# Editing a minibinder against DNA polymerase III subunit gamma/tau

The target was DNA polymerase III subunit gamma/tau from Weeksellaceae, possibly just one domain of it.

Target sequence: MKQEIESASQELPAQHFSDTDLQNEWAVFLSELKTEDVVIFSAIQNFRLGKKDEETVEVLYPSEAARSEFEKVQNRFFNHFKTKVNNQKVKTEFRMEAALRKEVVTTRKKFEKFAEINPLLKDLHELMQFDLS

Starting binder: SNKIISAYIFFSIAFEILEYIYYSILNYIDDKAKAVAAAGDDDDDAKEEIENLRYLNFELYVELRKQIKEKLKKKIEELLNQ

Co-folded model of the target and the binder:
């Protein structure tokens, strides 16, 4: 059955969505990324998404480098989410939250930890003379 | 000039090595996660440590990539200015 008049005059849908809807869709998205792009997954796995109000999703992120990785895929997530919950008025607010980093680890400590896993990192350091301070 | 071309080749190799190391460490972390899951260990602390390792590896990669880029930029400026 065709509803041409209603379709042509309707405003963008703005149905209610719950924080649970948001968390469920975020978890699914992360699971897909884990198999598709482990680099992006690793950068964004600790992001915290939350419903701020009926038209706003807040995204907490730990660093600008991590946010830059999310920018590569954010339209995929939010276009899907908006369609799934039938709310095209959802907007996104980003806020940096340093506490999302579980621990503060120096570059030197990170280097030492991962050089034990792959010693080629030491050879690259000898070549490049990184500043690990 | 030959010196500028040589600098780009040298730094291009450095970027490739860094990328290789990054993925090598991610593969190690993923294998460790699979081994934890296969052993039936449902320890939330173990899962949290895996996630933390992935993020720390990403942070190191970004920092070292940044340093390689800055060294290349400095080398090119040096060669152009004599």
């Amino acid at each position: 059955m065709k509803q041409e008049i209603e379709s042509a005059s309707q405003e963008l849908p703005a149905q209610h969505f719950s924080d649970t809807d948001l968390q469920n869709e975020w978890a699914v998205f992360l699971s897909e990324l884990k198999t598709e792009d482990v680099v992006i997954f690793s950068a964004i796995q600790n992001f915290r998404l939350g419903k701020k109000d009926e038209e706003t999703v807040e995204v907490l992120y730990p660093s600008e480098a991590a946010r830059s990785e999310f920018e590569k895929v954010q339209n995929r997530f939010f276009n899907h989410f908006k369609t799934k919950v039938n709310n095209q008025k959802v907007k996104t607010e980003f806020r940096m939250e340093a506490a999302l980093r579980k621990e503060v680890v120096t570059t030197r400590k990170k280097f030492e930890k991962f050089a034990e896993i792959n010693p080629l990192l030491k050879d690259l350091h000898e070549l490049m003379q990184f500043d690990l301070s | 000039s030959n010196k500028i071309i040589s600098a780009y080749i040298f730094f291009s190799i450095a970027f490739e090595i860094l990328e290789y190391i990054y993925y090598s460490i991610l593969n190690y972390i993923d294998d460790k996660a699979k081994a934890v899951a296969a052993a039936g260990d449902d320890d939330d602390d173990a899962k949290e440590e895996i996630e933390n390792l992935r993020y720390l590896n990403f942070e190191l990669y970004v920092e070292l990539r940044k340093q390689i880029k800055e060294k290349l930029k400095k080398k090119i400026e040096e060669l152009l200015n004599q």

All structures and binding changes here were computed from predicted interfaces, not measured.

## 1. Leu53Ser

Leu53, on the binder's second helix, lay against target Lys113 and Phe114. The serine variant was predicted to bind about equally well. Serine only grazed those residues, while binder Ile25 picked up target Ile117. The leucine's bulk seemed dispensable, and the starting design remained the baseline.

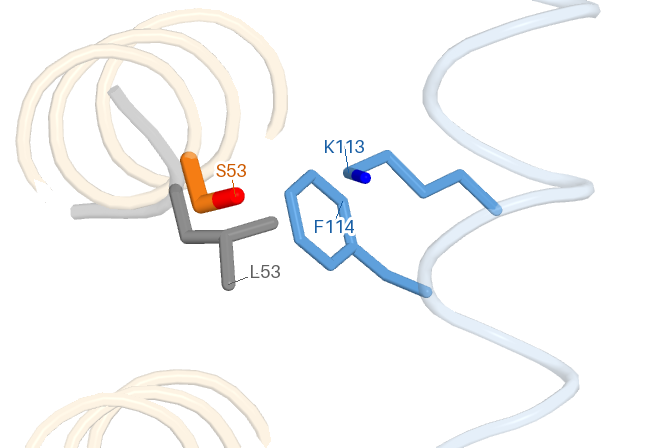
Leu53Ser beside target Lys113 and Phe114, with the old side chain gray, the new one orange and target residues blue. In every panel, a dashed line is a polar contact in that particular model; the text goes by what most predictions agree on, which may be fewer bonds.

## 2. Glu63Tyr

Glu63, also on the second helix, just brushed target Thr107. With tyrosine in place, modelled binding stayed about the same. The ring rested on Thr107 and the residue hydrogen-bonded to the backbone of target Asp131, but these additions apparently counted for little.

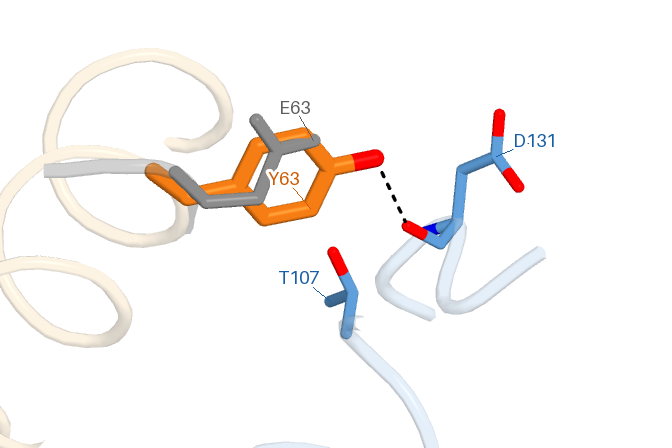
Glu63Tyr with target Thr107 and Asp131.

## 3. Phe10Tyr

Phe10, on the first helix, leaned on target Leu127. The predicted interaction was essentially unaffected by the edit. Tyrosine hydrogen-bonded to the Leu127 backbone and touched target Met128, perhaps trading one modest contact for another.

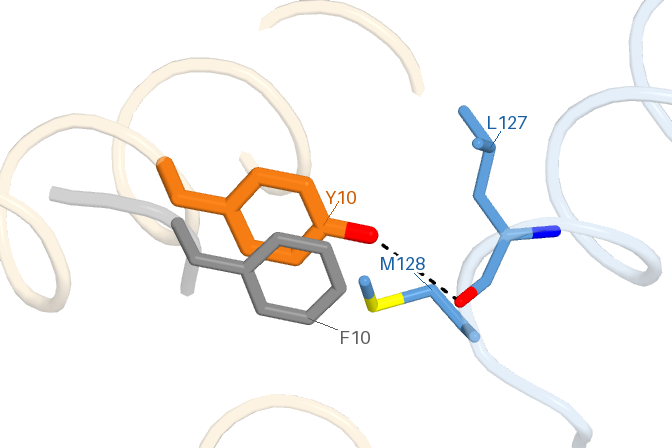
Phe10Tyr with target Leu127 and Met128.

## 4. Asn52Asp

Asn52, on the second helix, made only glancing contact with target Lys102 and Glu103. The variant's computed binding was judged far better, and it became the baseline.

Aspartate settled against Lys102 and formed a salt bridge with it. It is nearly the same shape as asparagine, so a negative charge beside this lysine-bearing loop was the likely benefit. Other contacts shifted too: binder Phe58 gained target Ser42, while binder Glu51 and Arg54 lost target Gln45 and Phe41, respectively.

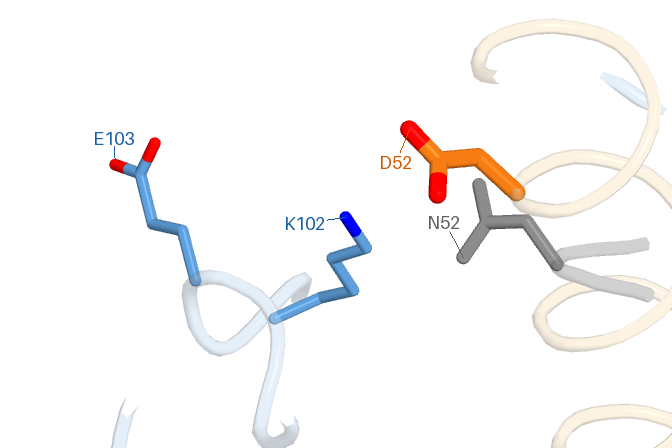
Asn52Asp with target Lys102 and Glu103.

## 5. Leu56Phe + Leu60Gln

Both leucines sat on the second helix against target Lys110 and Phe114, with Leu56 also reaching target Val105 and Leu60 target Phe111. Making both edits brought a large predicted loss of binding.

Phe56 kept Lys110 and Phe114 and exchanged Val105 for target Lys102, but Gln60 hardly met Phe111, Phe114 or target Leu121. A polar amide in that greasy pocket was a plausible culprit, though the pairing left the blame unresolved.

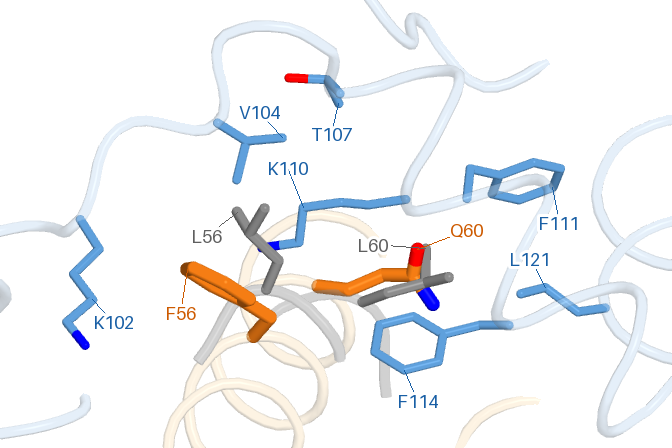
Leu56Phe + Leu60Gln among target residues including Lys102, Lys110, Phe111 and Phe114.

## 6. Glu51Asp

Glu51, on the second helix, had no consistent target contact in the baseline. The variant's modelled hold on the target was looser. Yet Asp51 formed a salt bridge with target Lys34, touched Phe41 and made a backbone hydrogen bond to Gln45. Binder Glu59 stopped resting on target Lys110, but the contacts did not clearly explain the loss.

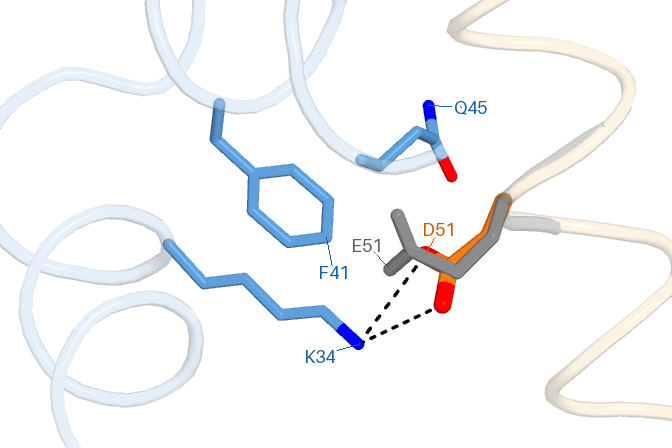
Glu51Asp near target Lys34, Phe41 and Gln45, with the old binder overlaid on the new pose.

## 7. Tyr23Leu

Tyr23, on the first helix, only skimmed target Lys34. The leucine variant was expected to bind about as well as the baseline. It made no lasting target contact, so there had probably been little to lose.

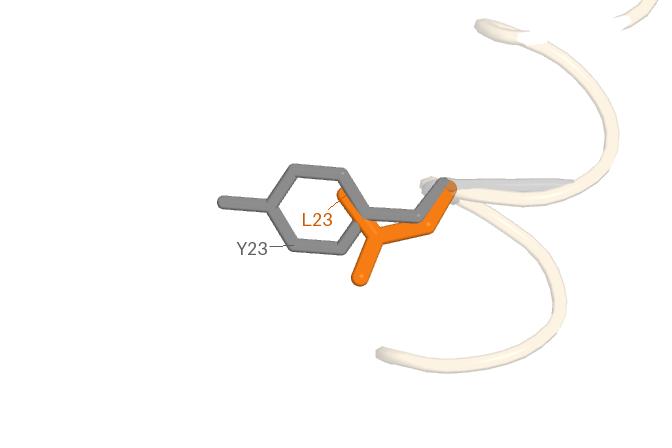
Tyr23Leu, with the old binder overlaid on the new pose and no target residue near enough to draw.

## 8. Leu26Tyr

Leu26, on the first helix, did not reliably touch the target in the baseline. With tyrosine there, predicted binding was much the same. Tyr26 lay against target Gln45 and hydrogen-bonded to it, while binder Asp52 lost its salt bridge to target Lys102. The two changes may have cancelled, and the edit was not kept.

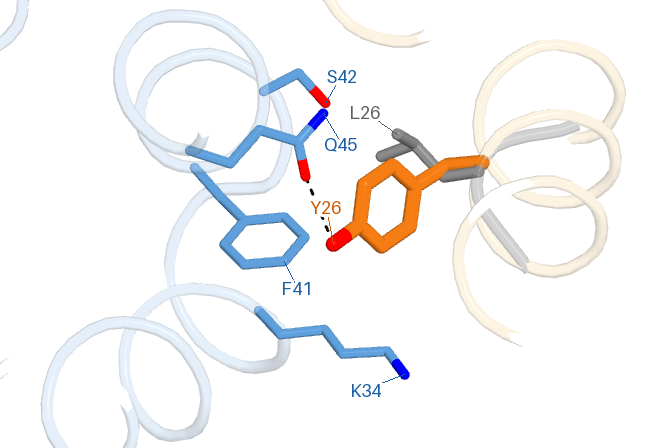
Leu26Tyr near target Lys34, Phe41, Ser42 and Gln45, with the old binder overlaid on the new pose.

## 9. Phe58Tyr

Phe58, on the second helix, rested on target Ser42. The added hydroxyl left the computed interaction about where it was. Tyr58 touched target Val39 instead, and binder Tyr55 took over Ser42, which suggested a simple reshuffling of contacts.

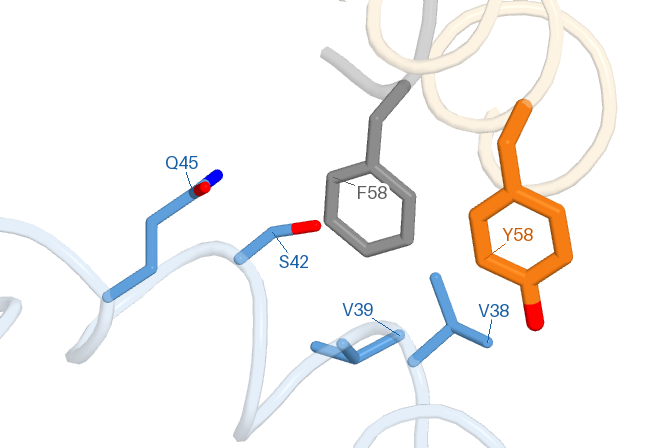
Phe58Tyr with target Val38, Val39, Ser42 and Gln45.

## 10. Ser24Asn

Ser24, on the first helix, hydrogen-bonded to target Asn118. The variant's predicted binding was judged roughly equivalent. Asparagine made a hydrogen bond to the same partner, so either small polar residue seemed adequate.

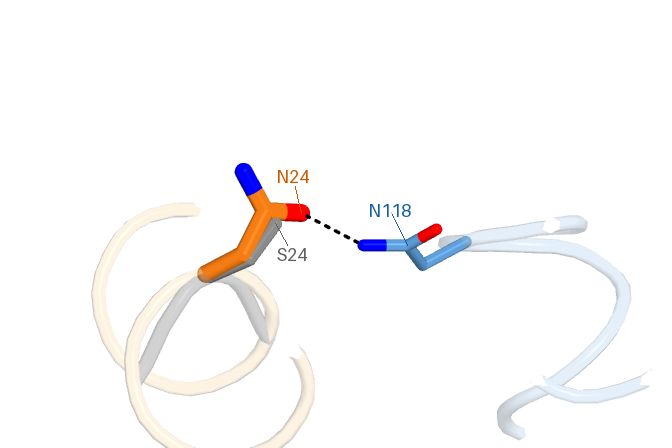
Ser24Asn with target Asn118, the old binder overlaid on the new pose.

## 11. Leu60Lys

Leu60 nestled against target Lys110, Phe111 and Phe114. Swapping in lysine caused a large loss of modelled binding.

Lys60 held only Phe114, and a salt bridge gained between binder Glu59 and target Arg101 did not compensate. The pocket probably disfavored a buried charge, especially a positive one near Lys110. This single edit also strengthened the suspicion about Gln60 in variant 5.

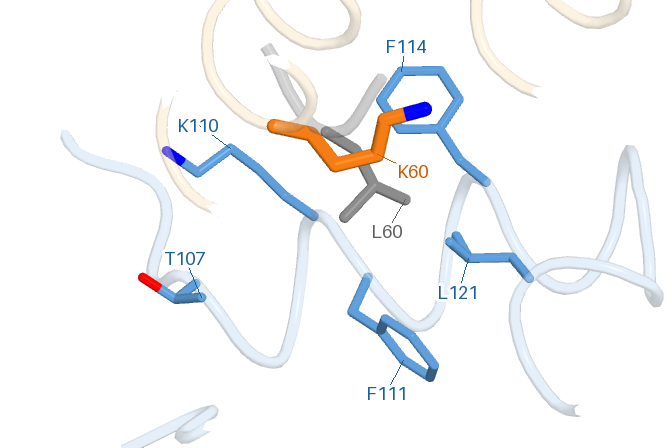
Leu60Lys with target Thr107, Lys110, Phe111, Phe114 and Leu121.

## 12. Leu56Asn

Leu56 touched target Val105, Lys110 and Phe114. The variant's predicted hold was neither firmer nor looser. Asparagine gave up Val105 but kept the other two, so this position appeared to tolerate a polar residue much better than position 60 did.

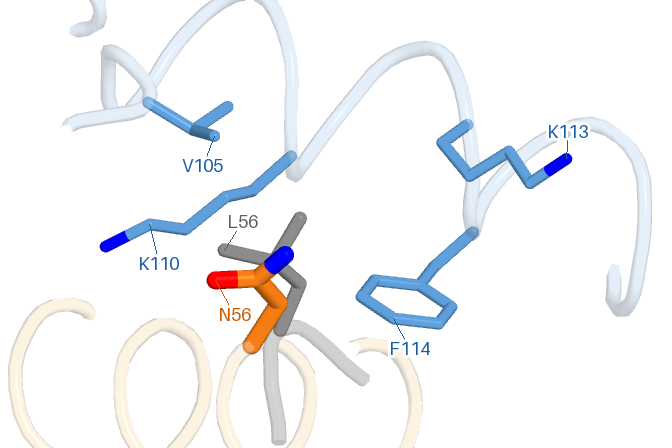
Leu56Asn with target Val105, Lys110, Lys113 and Phe114.

## 13. Leu26Tyr + Leu56Gln

Leu26 still lacked a dependable contact, and Leu56 still lay on target Val105, Lys110 and Phe114. The double variant was predicted to bind better and became the baseline.

Tyr26 met target Val38. Gln56 kept Lys110 and Phe114 and added a hydrogen bond to target Lys113, which the shorter asparagine had not made. Binder Glu51 and Arg54 regained target Gln45 and Phe41, although the Asp52 salt bridge disappeared. Leu26Tyr had been neutral alone, but Leu56Gln was never tried alone, so the gain could have come from glutamine or from the combination.

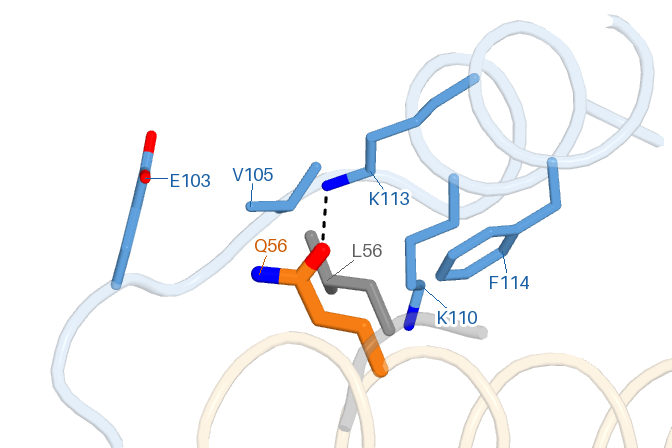
Leu56Gln with target Glu103, Val105, Lys110, Lys113 and Phe114.

## 14. Glu59Lys

Glu59, on the second helix, formed salt bridges with target Arg101 and Lys110. With the charge reversed, the model gave weaker binding. Lys59 scarcely reached Lys110, and binder Tyr22 lost its contacts with target Val38, Val39 and Ser42. Replacing attraction with repulsion at this basic patch was the likely cause.

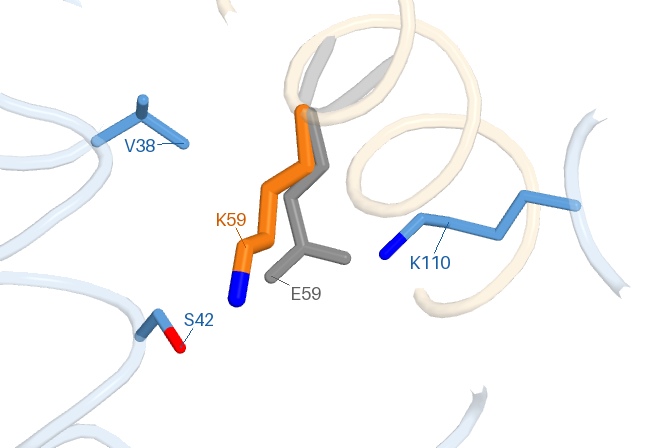
Glu59Lys with target Val38, Ser42 and Lys110, the old binder overlaid on the new pose.

## 15. Ile21Phe

Ile21, on the first helix, sat against target Leu120, Leu121 and Leu124. The predicted interaction barely changed. Phenylalanine kept all three and added target Asn118, but binder Tyr20 lost target Leu120 and binder Leu60 lost target Phe114. The larger ring may have cost its neighbors as much as it gained.

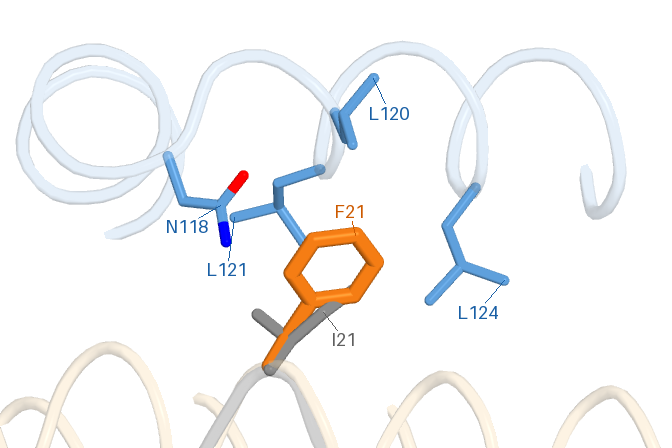
Ile21Phe with target Asn118, Leu120, Leu121 and Leu124.

## 16. Arg54Lys

Arg54, on the second helix, lay on target Phe41 and Gln45, close to the like-charged target Lys34. The variant's computed binding was judged worse. Lysine only brushed Gln45, binder Glu51 lost that residue, and binder Tyr55 lost target Ala43. With the charge unchanged, arginine's reach and flat guanidinium group were probably what mattered.

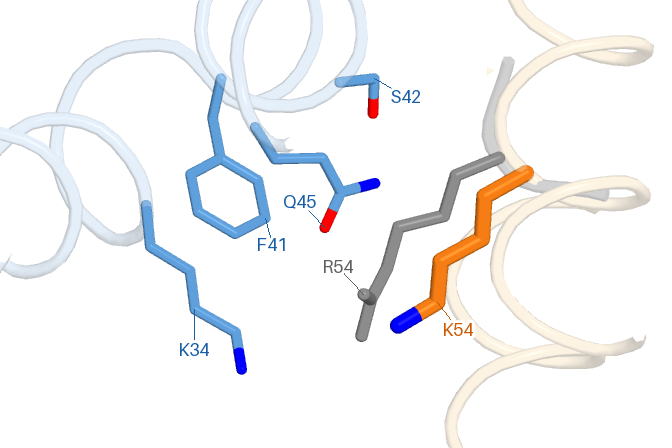
Arg54Lys with target Lys34, Phe41, Ser42 and Gln45.

## 17. Glu49Val + Leu60Ile

Glu49, on the second helix, had no persistent target contact, while Leu60 touched target Lys110, Phe111 and Phe114. Together the edits produced a predicted loss of binding.

Val49 also stayed clear of the target and Ile60 kept all three partners, but binder Glu51 lost target Gln45 and binder Asp52 lost target Lys102. Both new residues are beta-branched and less favorable in helices, which may have disturbed this stretch. Neither edit could be blamed individually.

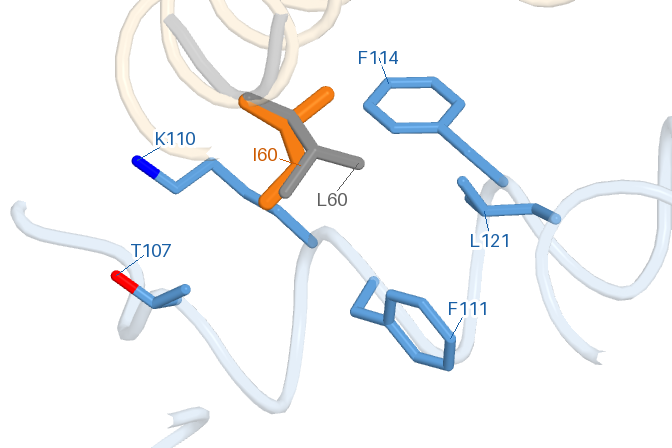
Leu60Ile with target Thr107, Lys110, Phe111, Phe114 and Leu121.

## 18. Tyr22Ile

Tyr22, on the first helix, rested on target Val39 and hydrogen-bonded to target Ser42 and the Val38 backbone. The variant's modelled hold was about as firm as the baseline's. Isoleucine made no stable contact, but binder Tyr23 and Tyr26 picked up Val39. The lost hydrogen bonds had apparently been worth little.

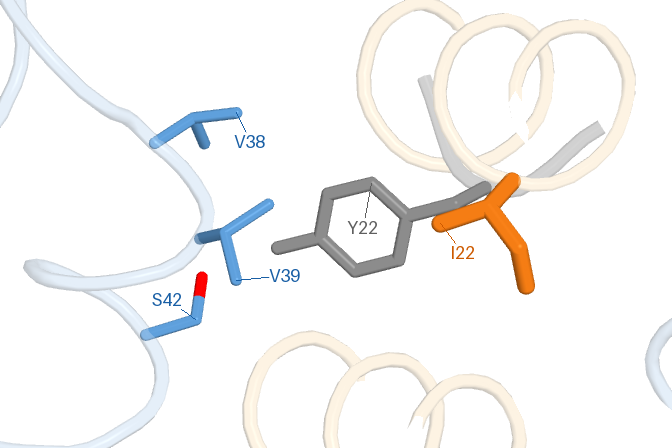
Tyr22Ile with target Val38, Val39 and Ser42.

## 19. Tyr22Phe

This edit removed only the hydroxyl through which Tyr22 bonded to target Ser42 and Val38, keeping the ring that lay on Val39. The variant was predicted to bind better and became the baseline.

Phe22 rested on both valines. It plausibly offered the nonpolar reach that isoleucine lacked, without the cost of stripping water from a hydroxyl.

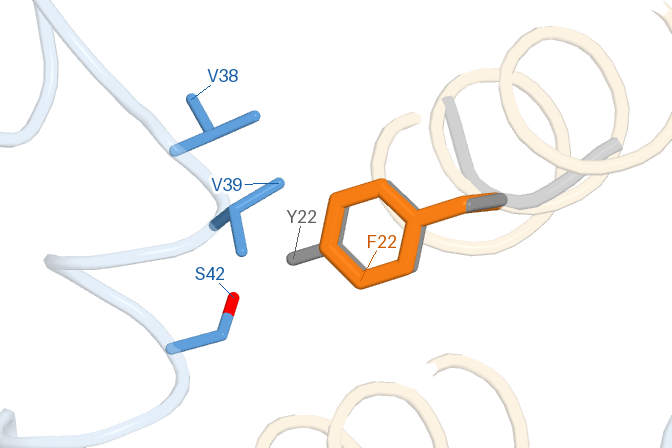
Tyr22Phe with target Val38, Val39 and Ser42.

## What the predictions favor

The best design carried Tyr22Phe + Leu26Tyr + Asn52Asp + Leu56Gln. It had a confidently modelled interface and far better predicted binding than the start.

Final binder: SNKIISAYIFFSIAFEILEYIFYSIYNYIDDKAKAVAAAGDDDDDAKEEIEDLRYQNFELYVELRKQIKEKLKKKIEELLNQ

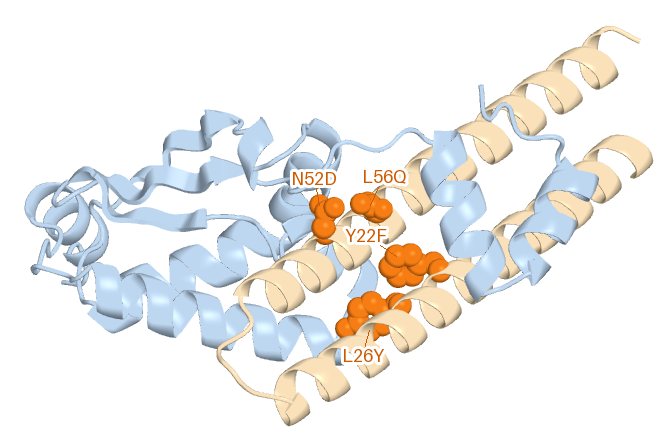
The final complex, with the target pale blue, the binder pale orange and the changed side chains as orange spheres.

The predictions favored a nonpolar core. Binder Leu60 sat against target Phe111 and Phe114, and every variant replacing it fared worse, though only lysine was tried alone. Binder Phe10, Phe11, Ala14, Ile17, Leu18 and Ile21 covered the target's Leu120 to Met128 stretch, while binder Leu64 and Ile68 met target Phe130. Most of those positions went untested. Against target Val38 and Val39, phenylalanine was the best residue tried at binder position 22.

Around that core, the model preferred acids facing the target's basic residues: Asp52 by Lys102, even though its salt bridge did not persist, and Glu59 by Arg101 and Lys110. It also favored Arg54 on target Phe41, glutamate over aspartate at 51, and Gln56 by target Lys113 when paired with Tyr26.

The predictions argued against lysine at binder positions 54, 59 and 60, and probably against polar residues at 60 generally. They also gave little reason to chase extra hydrogen bonds for their own sake, since those added by single edits at 10, 26 and 63 brought no computed gain.